# Side-chain swaps in a nanobody against a sugar ABC transporter ATPase

The target was a sugar ABC transporter ATPase from Paraburkholderia.

Target sequence, possibly a single domain: MIYASSARSASSIANCLEGRLPRVHTSRDGNTTELSVGSRPDESYFVTLTPNGHGSVIRVTHGASASNDPPEEELRYAVARCTT

Starting nanobody, numbered sequentially along the chain: EVQLVESGGGLVQAGGSLRLFCAASGFKGELIAWAWLRQAPGKRREWVADIFFSGVALYADSVKDRFTISRDNAKNTVSLQMNSLKPEDTAIYFCARIELTGGSTYWTPENARTYWGQGTQVTVSS

Structure prediction before any mutation:
């Protein structure tokens, strides 16, 4: 759905997103950090952060419910802010 | 009067390249971002790429590594370089400009306004 790359670390990006998006739950599995955005079971987005060199690759997918809370444009603004 | 004018669309064979351009005139608001969206026949308008005032670019997964969004702040233009084109890229491509509204110093969905161009057709034949 959404792809970005950043010089920022996955933990820095995750912390920033937690402060800017509603109802975020963060989990970590090995080097991958996953954030869910929205309330279970109707999460609107899942954000995956994967290390790439000294920075990170960011991928966002829609949740199964097709819910748009927050609106996708607001999500993109948050990602842009947190990957700068 | 504000205007967004897209150009550079056309017919191209699969595997080919096109470069789209969008020129803005008359805008006085503070830029948040430029965007490209597309609408294929019978489908909803789909987001393709953004480039923000900071220079950060975001891409839809379907176009990453093939498309590159660029801007020229001095000329008030945005472009989309499209490489390795596929028939599924066939669509009307729309330029969008997102600005802060009023005297706001903070960009949020409530204080941003999106302006749209008329679109340019891109057709990719096999």
């Amino acid at each position: 759905m959404i792809y970005a790359s950043s010089a920022r670390s996955a933990s820095s990006i995750a912390n920033c997103l937690e402060g800017r998006l509603p109802r975020v739950h963060t989990s970590r599995d090995g080097n991958t950090t996953e954030l869910s955005v929205g309330s279970r079971p109707d999460e609107s987005y899942f954000v995956t952060l994967t290390p790439n060199g000294h920075g990170s690759v960011i991928r966002v997918t829609h949740g199964a419910s097709a819910s748009n809370d927050p609106p996708e444009e607001e999500l993109r603004y948050a990602v842009a802010r947190c990957t700068t | 009067e504000v205007q967004l004018v897209e150009s550079g669309g056309g017919l191209v064979q699969a595997g080919g390249s096109l470069r789209l351009f969008c020129a803005a005139s008359g805008f006085k608001g503070e830029l948040i971002a430029w965007a490209w969206l597309r609408q294929a026949p019978g489908k909803r308008r789909e987001w393709v790429a953004d480039i923000f005032f900071s220079g950060v670019a975001l891409y839809a997964d379907s176009v990453k590594d093939r498309f590159t969004i660029s801007r020229d702040n001095a000329k008030n233009t945005v472009s989309l370089q499209m490489n390795s084109l596929k028939p599924e890229d066939t669509a009307i491509y729309f330029c969008a400009r997102i600005e802060l509204t009023g005297g706001s110093t903070y960009w949020t969905p409530e204080n941003a306004r999106t302006y749209w161009g008329q679109g340019t057709q891109v057709t990719v034949s096999s």

All structures and effects on binding described here were computed, not measured.

## Isoleucine 98 to valine

The first candidate changed isoleucine 98 to valine in CDR3 and ranked lower than the starting design. Ile98 had no stable contact with the target, yet the variant, shorter by one carbon, could not be placed reliably. Ile98 may therefore have supported the shape of the loop.

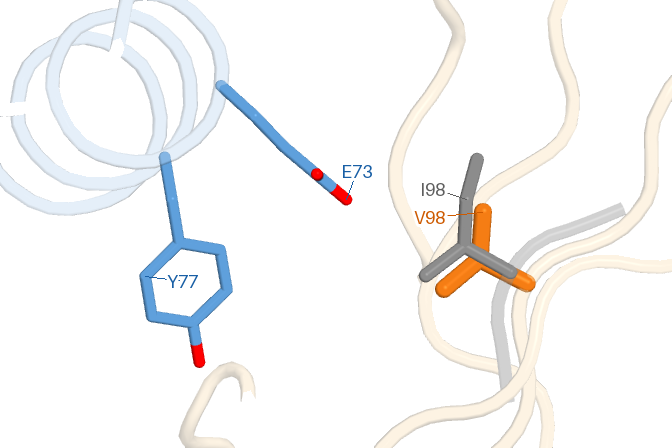
Isoleucine 98 to valine, with the old side chain in gray, the new one in orange and target Glu73 and Tyr77 in blue. In every panel, a dashed line is a polar contact in that particular model; the text goes by what most predictions agree on, which may be fewer bonds.

## Threonine 108 to serine

Swapping threonine 108 to serine in CDR3 left computed binding about the same. Neither residue engaged the target consistently, so the threonine methyl group appeared dispensable. The starting design remained the current lead.

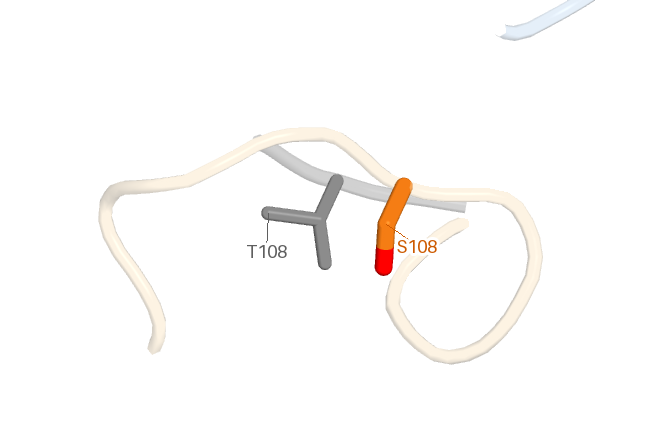
Threonine 108 to serine, with no target residue near enough to draw.

## Proline 109 to isoleucine

Changing proline 109 to isoleucine in CDR3 gave a large predicted gain, and this candidate became the current lead. Proline had only grazed target Glu74, whereas isoleucine lay against target Pro71 and Glu74 and made a backbone hydrogen bond to the latter. Replacing proline frees a backbone NH, which, with the added packing, plausibly explained the gain. It came even though binder Ile32 lost contact with target Tyr77 and binder Glu110 approached the like-charged Glu74.

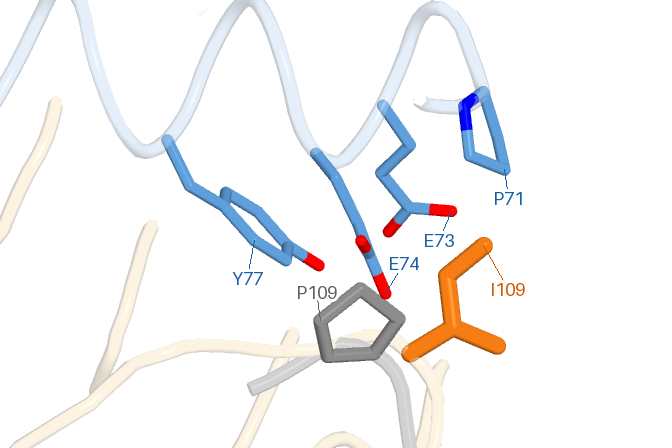
Proline 109 to isoleucine, with target Pro71, Glu73, Glu74 and Tyr77.

## Threonine 105 to histidine and tryptophan 107 to methionine

Two CDR3 swaps, threonine 105 to histidine and tryptophan 107 to methionine, together lowered computed binding. His105 lacked the backbone hydrogen bond that Thr105 had made to target Arg81. Met107 still met Arg81 but lost the tryptophan's contact with target Tyr77. Either change could have been responsible.

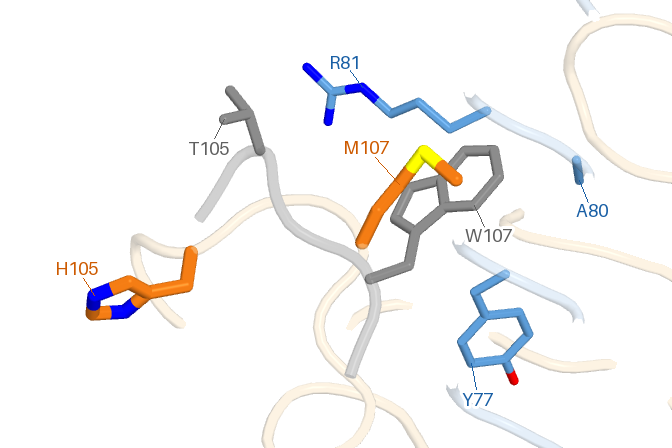
Threonine 105 to histidine and tryptophan 107 to methionine, with target Tyr77, Ala80 and Arg81.

## Serine 54 to threonine

In CDR2, serine 54 to threonine produced a predicted loss. Both residues touched target Thr84, but only serine hydrogen-bonded to it, perhaps because the extra methyl group turned the hydroxyl away. Binder Glu110 no longer sat near target Glu74, but any relief of repulsion did not compensate.

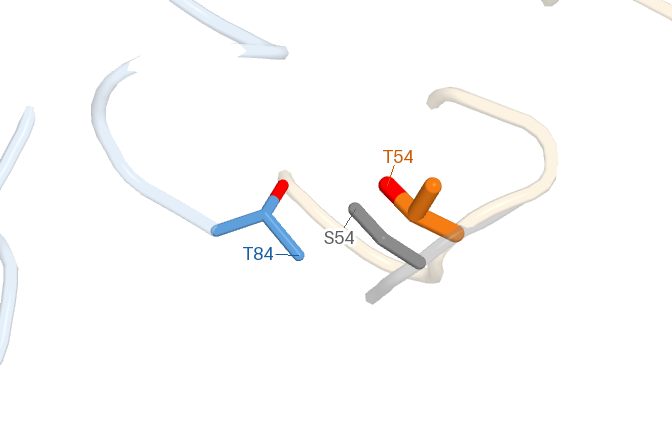
Serine 54 to threonine, beside target Thr84.

## Leucine 58 to phenylalanine

The candidate with leucine 58 changed to phenylalanine in CDR2 ranked far lower than the current lead. Leu58 had rested against target Arg76, and no dependable binding arrangement emerged with phenylalanine. The rigid ring probably did not fit the space that leucine occupied.

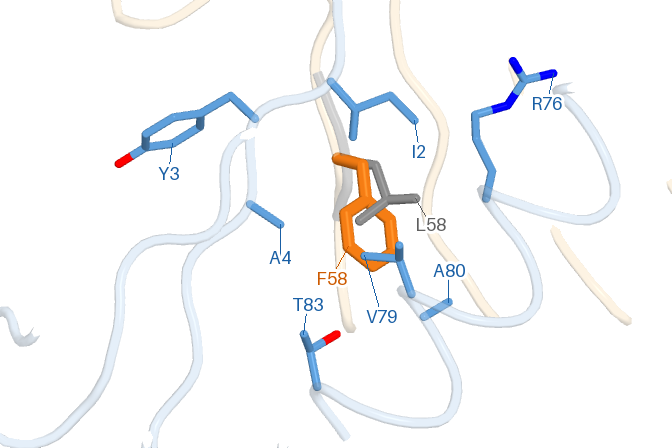
Leucine 58 to phenylalanine, overlaid on the earlier design's pose, with target residues including Ile2, Arg76, Val79 and Ala80.

## Alanine 57 to isoleucine

Computed binding went up sharply on swapping alanine 57 to isoleucine in CDR2, making this candidate, with Ile57 and Ile109, the current lead. Old and new residues alike only brushed target Tyr3 and Ala4, so the contacts did not explain the gain. A β-branched side chain may have steadied the backbone between binder Val56 and Leu58.

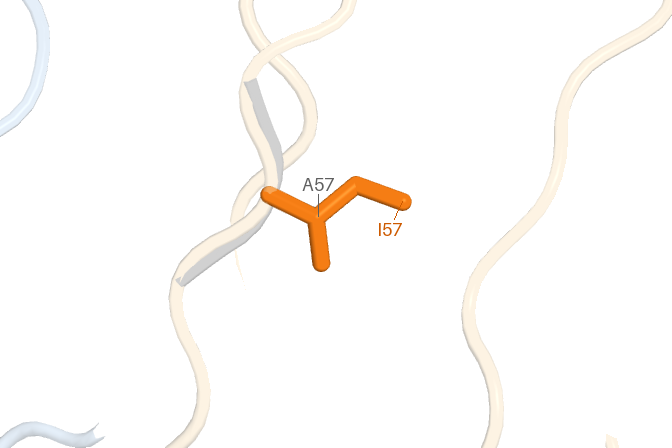
Alanine 57 to isoleucine, with no target residue within drawing distance.

## Serine 54 to threonine and threonine 114 to arginine

Pairing serine 54 to threonine in CDR2 with threonine 114 to arginine in CDR3 left the ranking essentially unchanged, and neither swap was kept. Both positions had made only marginal contact. Thr54 now leaned on target Thr84, while Arg114 lay against target Glu73 and formed a salt bridge with it. Since Thr54 alone had been unfavorable in the previous lead, opposing effects may have cancelled, but Arg114 was not tested separately.

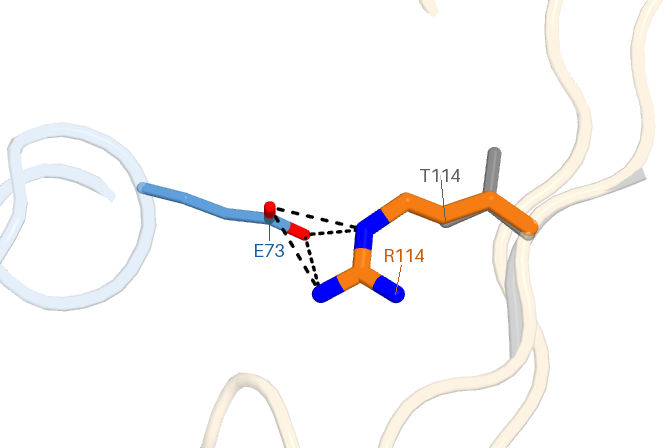
Threonine 114 to arginine, beside target Glu73.

## Tryptophan 107 to phenylalanine

A predicted loss followed the CDR3 swap of tryptophan 107 to phenylalanine. Both rings contacted target Tyr77 and Arg81, so no missing partner accounted for it. The larger indole may have covered those side chains more fully.

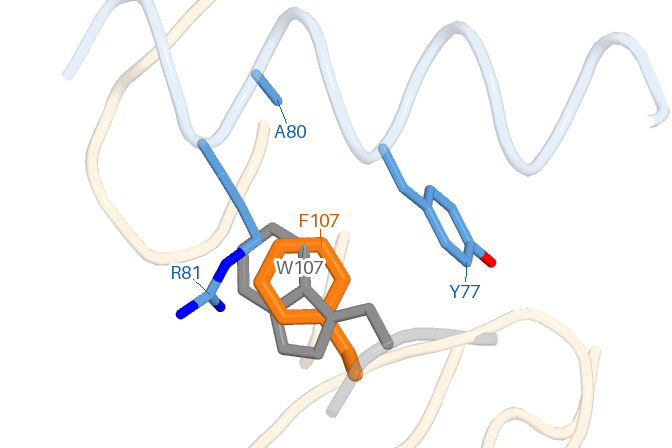
Tryptophan 107 to phenylalanine, with target Tyr77, Ala80 and Arg81.

## Alanine 112 to tyrosine

With alanine 112 changed to tyrosine in CDR3, computed binding went down steeply. Tyrosine preserved the contact with target Tyr77 and added a hydrogen bond to target Glu73. However, binder Ile109 lost both its contact with target Pro71 and its backbone hydrogen bond to target Glu74. The bulky ring seemed to gain its own bond by displacing a more valuable part of the loop.

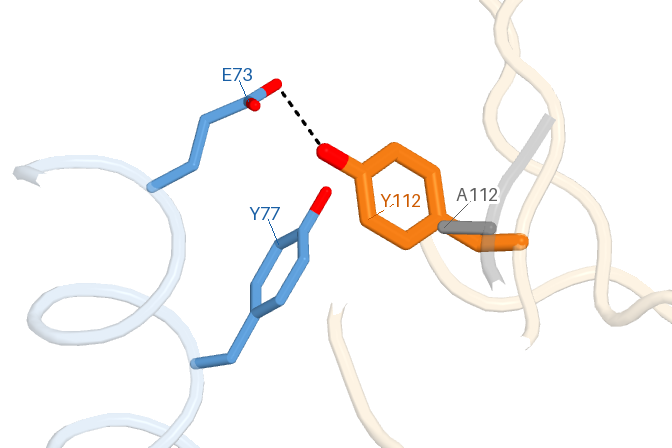
Alanine 112 to tyrosine, with target Glu73 and Tyr77.

## Isoleucine 109 to lysine

The CDR3 swap of isoleucine 109 to lysine ranked lower. Lysine retained the contacts with target Pro71 and Glu74, including the backbone hydrogen bond, but lost the one isoleucine made with target Glu73 in the current lead. No salt bridge appeared despite the acidic neighbors, suggesting that this site favored compact nonpolar packing over a flexible charged chain.

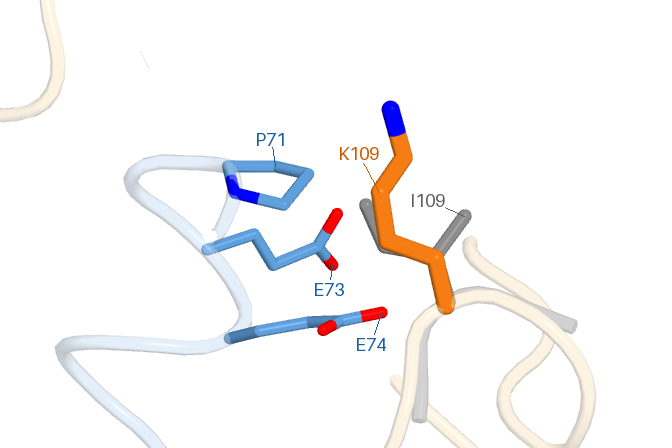
Isoleucine 109 to lysine, with target Pro71, Glu73 and Glu74.

## Isoleucine 109 to valine

Changing isoleucine 109 to valine made no appreciable difference to computed binding, and Ile109 was retained. Like lysine, valine kept target Pro71, Glu74 and the backbone hydrogen bond while losing target Glu73. That contact therefore seemed expendable, and the lysine result more likely reflected its charge or flexibility.

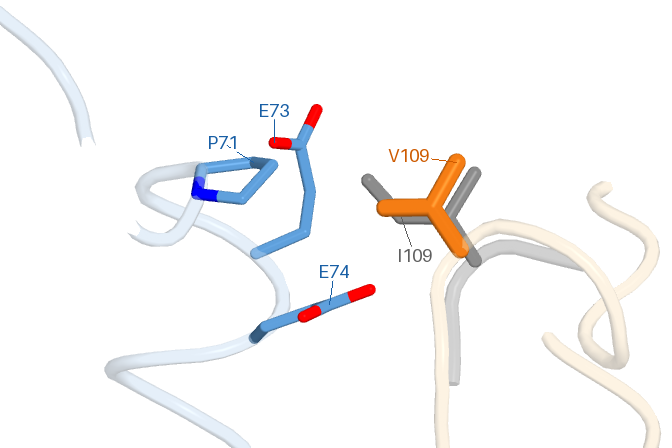
Isoleucine 109 to valine, with target Pro71, Glu73 and Glu74.

## Valine 56 to threonine

Valine 56 to threonine, in CDR2, caused a large predicted loss. Valine had nestled against target Ala80 and Thr84. Threonine kept the first contact and replaced the second with a hydrogen bond. As the two side chains are nearly the same shape, the likely cost was partial burial of a hydroxyl, which the new bond did not repay.

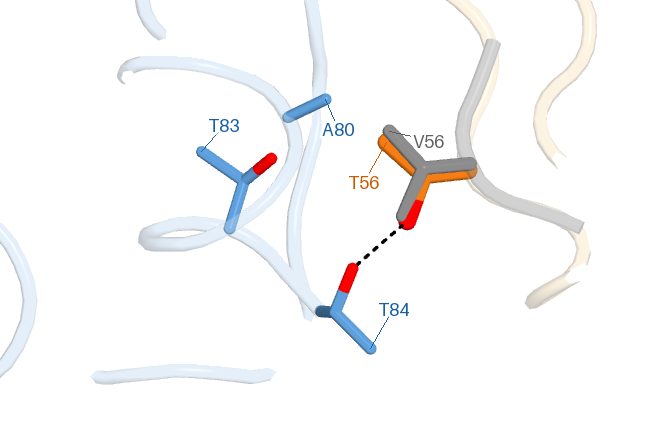
Valine 56 to threonine, with target Ala80, Thr83 and Thr84.

## Isoleucine 32 to valine

Computed binding fell when isoleucine 32 was swapped to valine in CDR1. In the current lead, Ile32 again reached target Tyr77, whereas valine made no persistent contact. The shorter side chain apparently fell short of the ring.

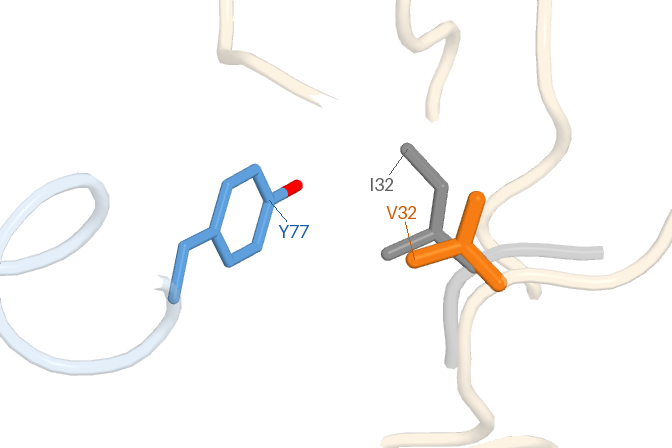
Isoleucine 32 to valine, beside target Tyr77.

## Valine 56 to lysine and tyrosine 59 to tryptophan

A candidate combining valine 56 to lysine and tyrosine 59 to tryptophan, both in CDR2, ranked far lower. Lys56 stayed against target Ala80, exchanged target Thr84 for Thr83, and hydrogen-bonded to Thr83 and the backbone of target Ser5. Trp59 kept the main-chain hydrogen bond with target Tyr3 and added packing there, while binder Leu58 gained contact with target Val79. Polarity at position 56 may have outweighed these additions, consistent with the threonine result, although the two swaps were not separated.

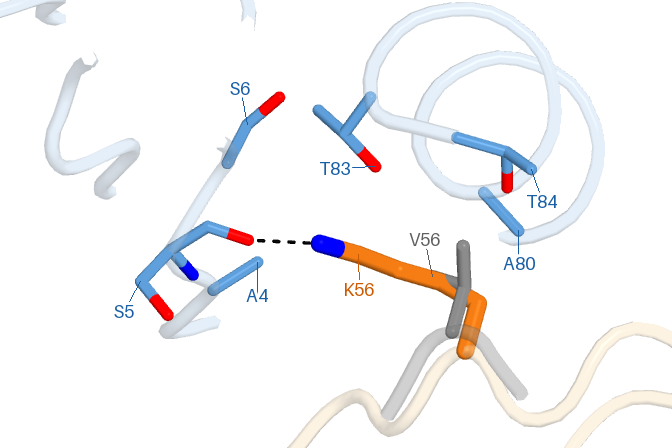
Valine 56 to lysine, with target residues including Ser5, Ala80, Thr83 and Thr84.

## Isoleucine 98 to methionine

Swapping isoleucine 98 to methionine in CDR3 brought a predicted loss. Isoleucine had only skimmed target Glu73 and Tyr77, whereas methionine settled against Tyr77. Binder Ser54 gained contact with target Thr84, and binder Tyr106 met target Arg81 and hydrogen-bonded to target Arg20. However, the backbone hydrogen bonds from binder Thr105 to Arg81 and binder Ile109 to target Glu74 disappeared, as did the Ile109 contact with target Pro71. Like the valine result, this suggested that Ile98 helped position CDR3.

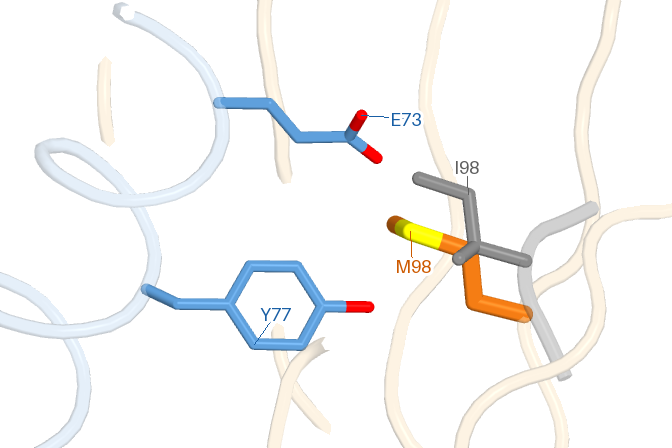
Isoleucine 98 to methionine, with target Glu73 and Tyr77.

## Isoleucine 32 to leucine and threonine 108 to leucine

Together, isoleucine 32 to leucine in CDR1 and threonine 108 to leucine in CDR3 ranked about level with the current lead and were not carried forward. Leu32 maintained contact with target Tyr77, and Leu108 pressed against target Glu74, which threonine had only grazed. Binder Ser54 and Trp107 gained contacts with target Thr84 and Ala80, respectively, but binder Thr105 lost its backbone hydrogen bond to target Arg81. These changes may have balanced out.

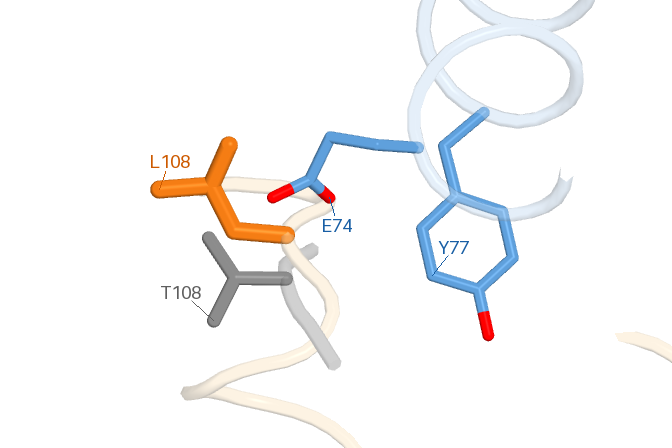
Threonine 108 to leucine, with target Glu74 and Tyr77.

## Leucine 58 to proline

Leucine 58 to proline, in CDR2, sent computed binding far down. Leucine had lain along target Arg76, but the proline variant could not be positioned with confidence. Proline offers less side chain for packing and may also have distorted the backbone beside binder Tyr59, which paired with target Tyr3.

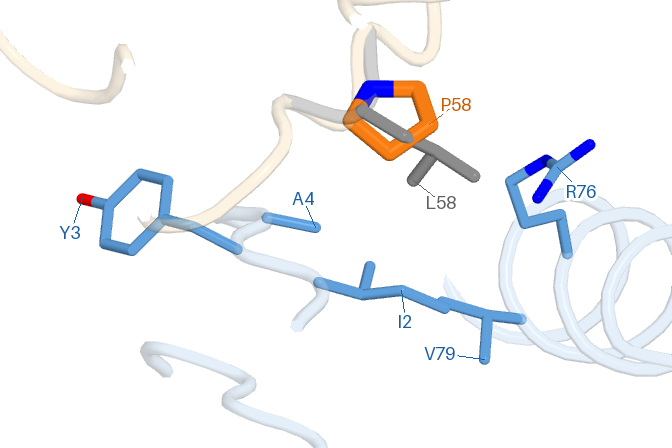
Leucine 58 to proline, overlaid on the earlier design's pose, with target Ile2, Tyr3, Ala4, Arg76 and Val79.

## Tyrosine 106 to glutamine and alanine 112 to valine

The CDR3 swaps tyrosine 106 to glutamine and alanine 112 to valine jointly gave a predicted gain, and both were kept. Neither residue at position 106 held a lasting target contact, and Val112, like alanine, sat against target Tyr77. Valine may have filled that space better without the bulk of tyrosine, but the contact partners were unchanged and neither swap could be credited alone.

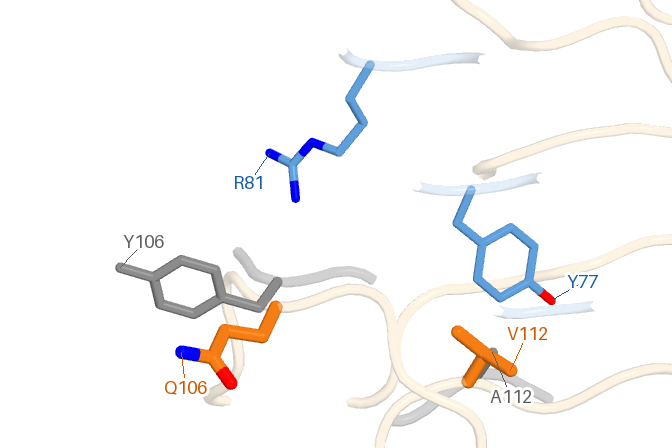
Tyrosine 106 to glutamine and alanine 112 to valine, with target Tyr77 and Arg81.

## The design with Ile57, Gln106, Ile109 and Val112

This last candidate was the best overall. It ranked far higher than the starting design, and its interface was predicted with confidence.

Final sequence: EVQLVESGGGLVQAGGSLRLFCAASGFKGELIAWAWLRQAPGKRREWVADIFFSGVILYADSVKDRFTISRDNAKNTVSLQMNSLKPEDTAIYFCARIELTGGSTQWTIENVRTYWGQGTQVTVSS

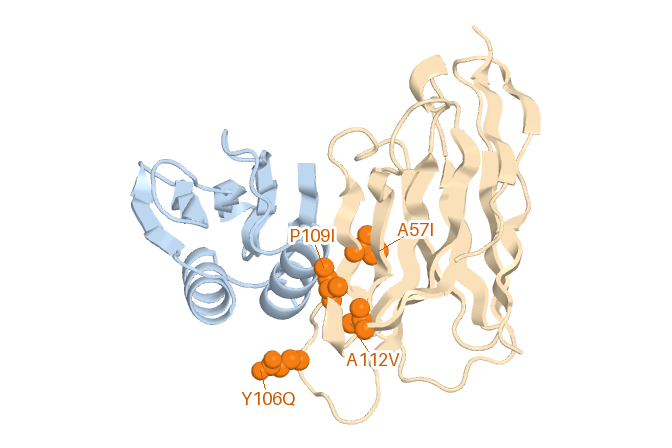
The whole final complex, with the target in pale blue, the binder in pale orange and side chains that differ from the start as orange spheres.

## What the predictions favored

The modelled interface spanned the target's N-terminal strand and its helical surface from Glu73 to Thr83. At the strand, binder Tyr59 paired its backbone with target Tyr3, while binder Asp61 hydrogen-bonded to target Met1 and formed a salt bridge with target Arg59. At the helix, binder Trp47, Leu58 and Asp50 gave target Arg76 both packing and a countercharge, and binder Phe52 covered target Tyr77 and Ala80.

On the binder, the predictions favored nonpolar side chains of well-matched size: valine at 56, leucine at 58, tryptophan at 107, isoleucine or valine at 109, and a small residue such as valine at 112. They also favored isoleucine at 57 and 98 despite little direct contact, and isoleucine over valine at 32.

They disfavored polarity at 56, phenylalanine or proline at 58, proline or lysine at 109, tyrosine at 112, and threonine alone at 54. New contacts did not compensate in candidates where binder Ile109 lost its hold on target Pro71 and its backbone hydrogen bond to target Glu74.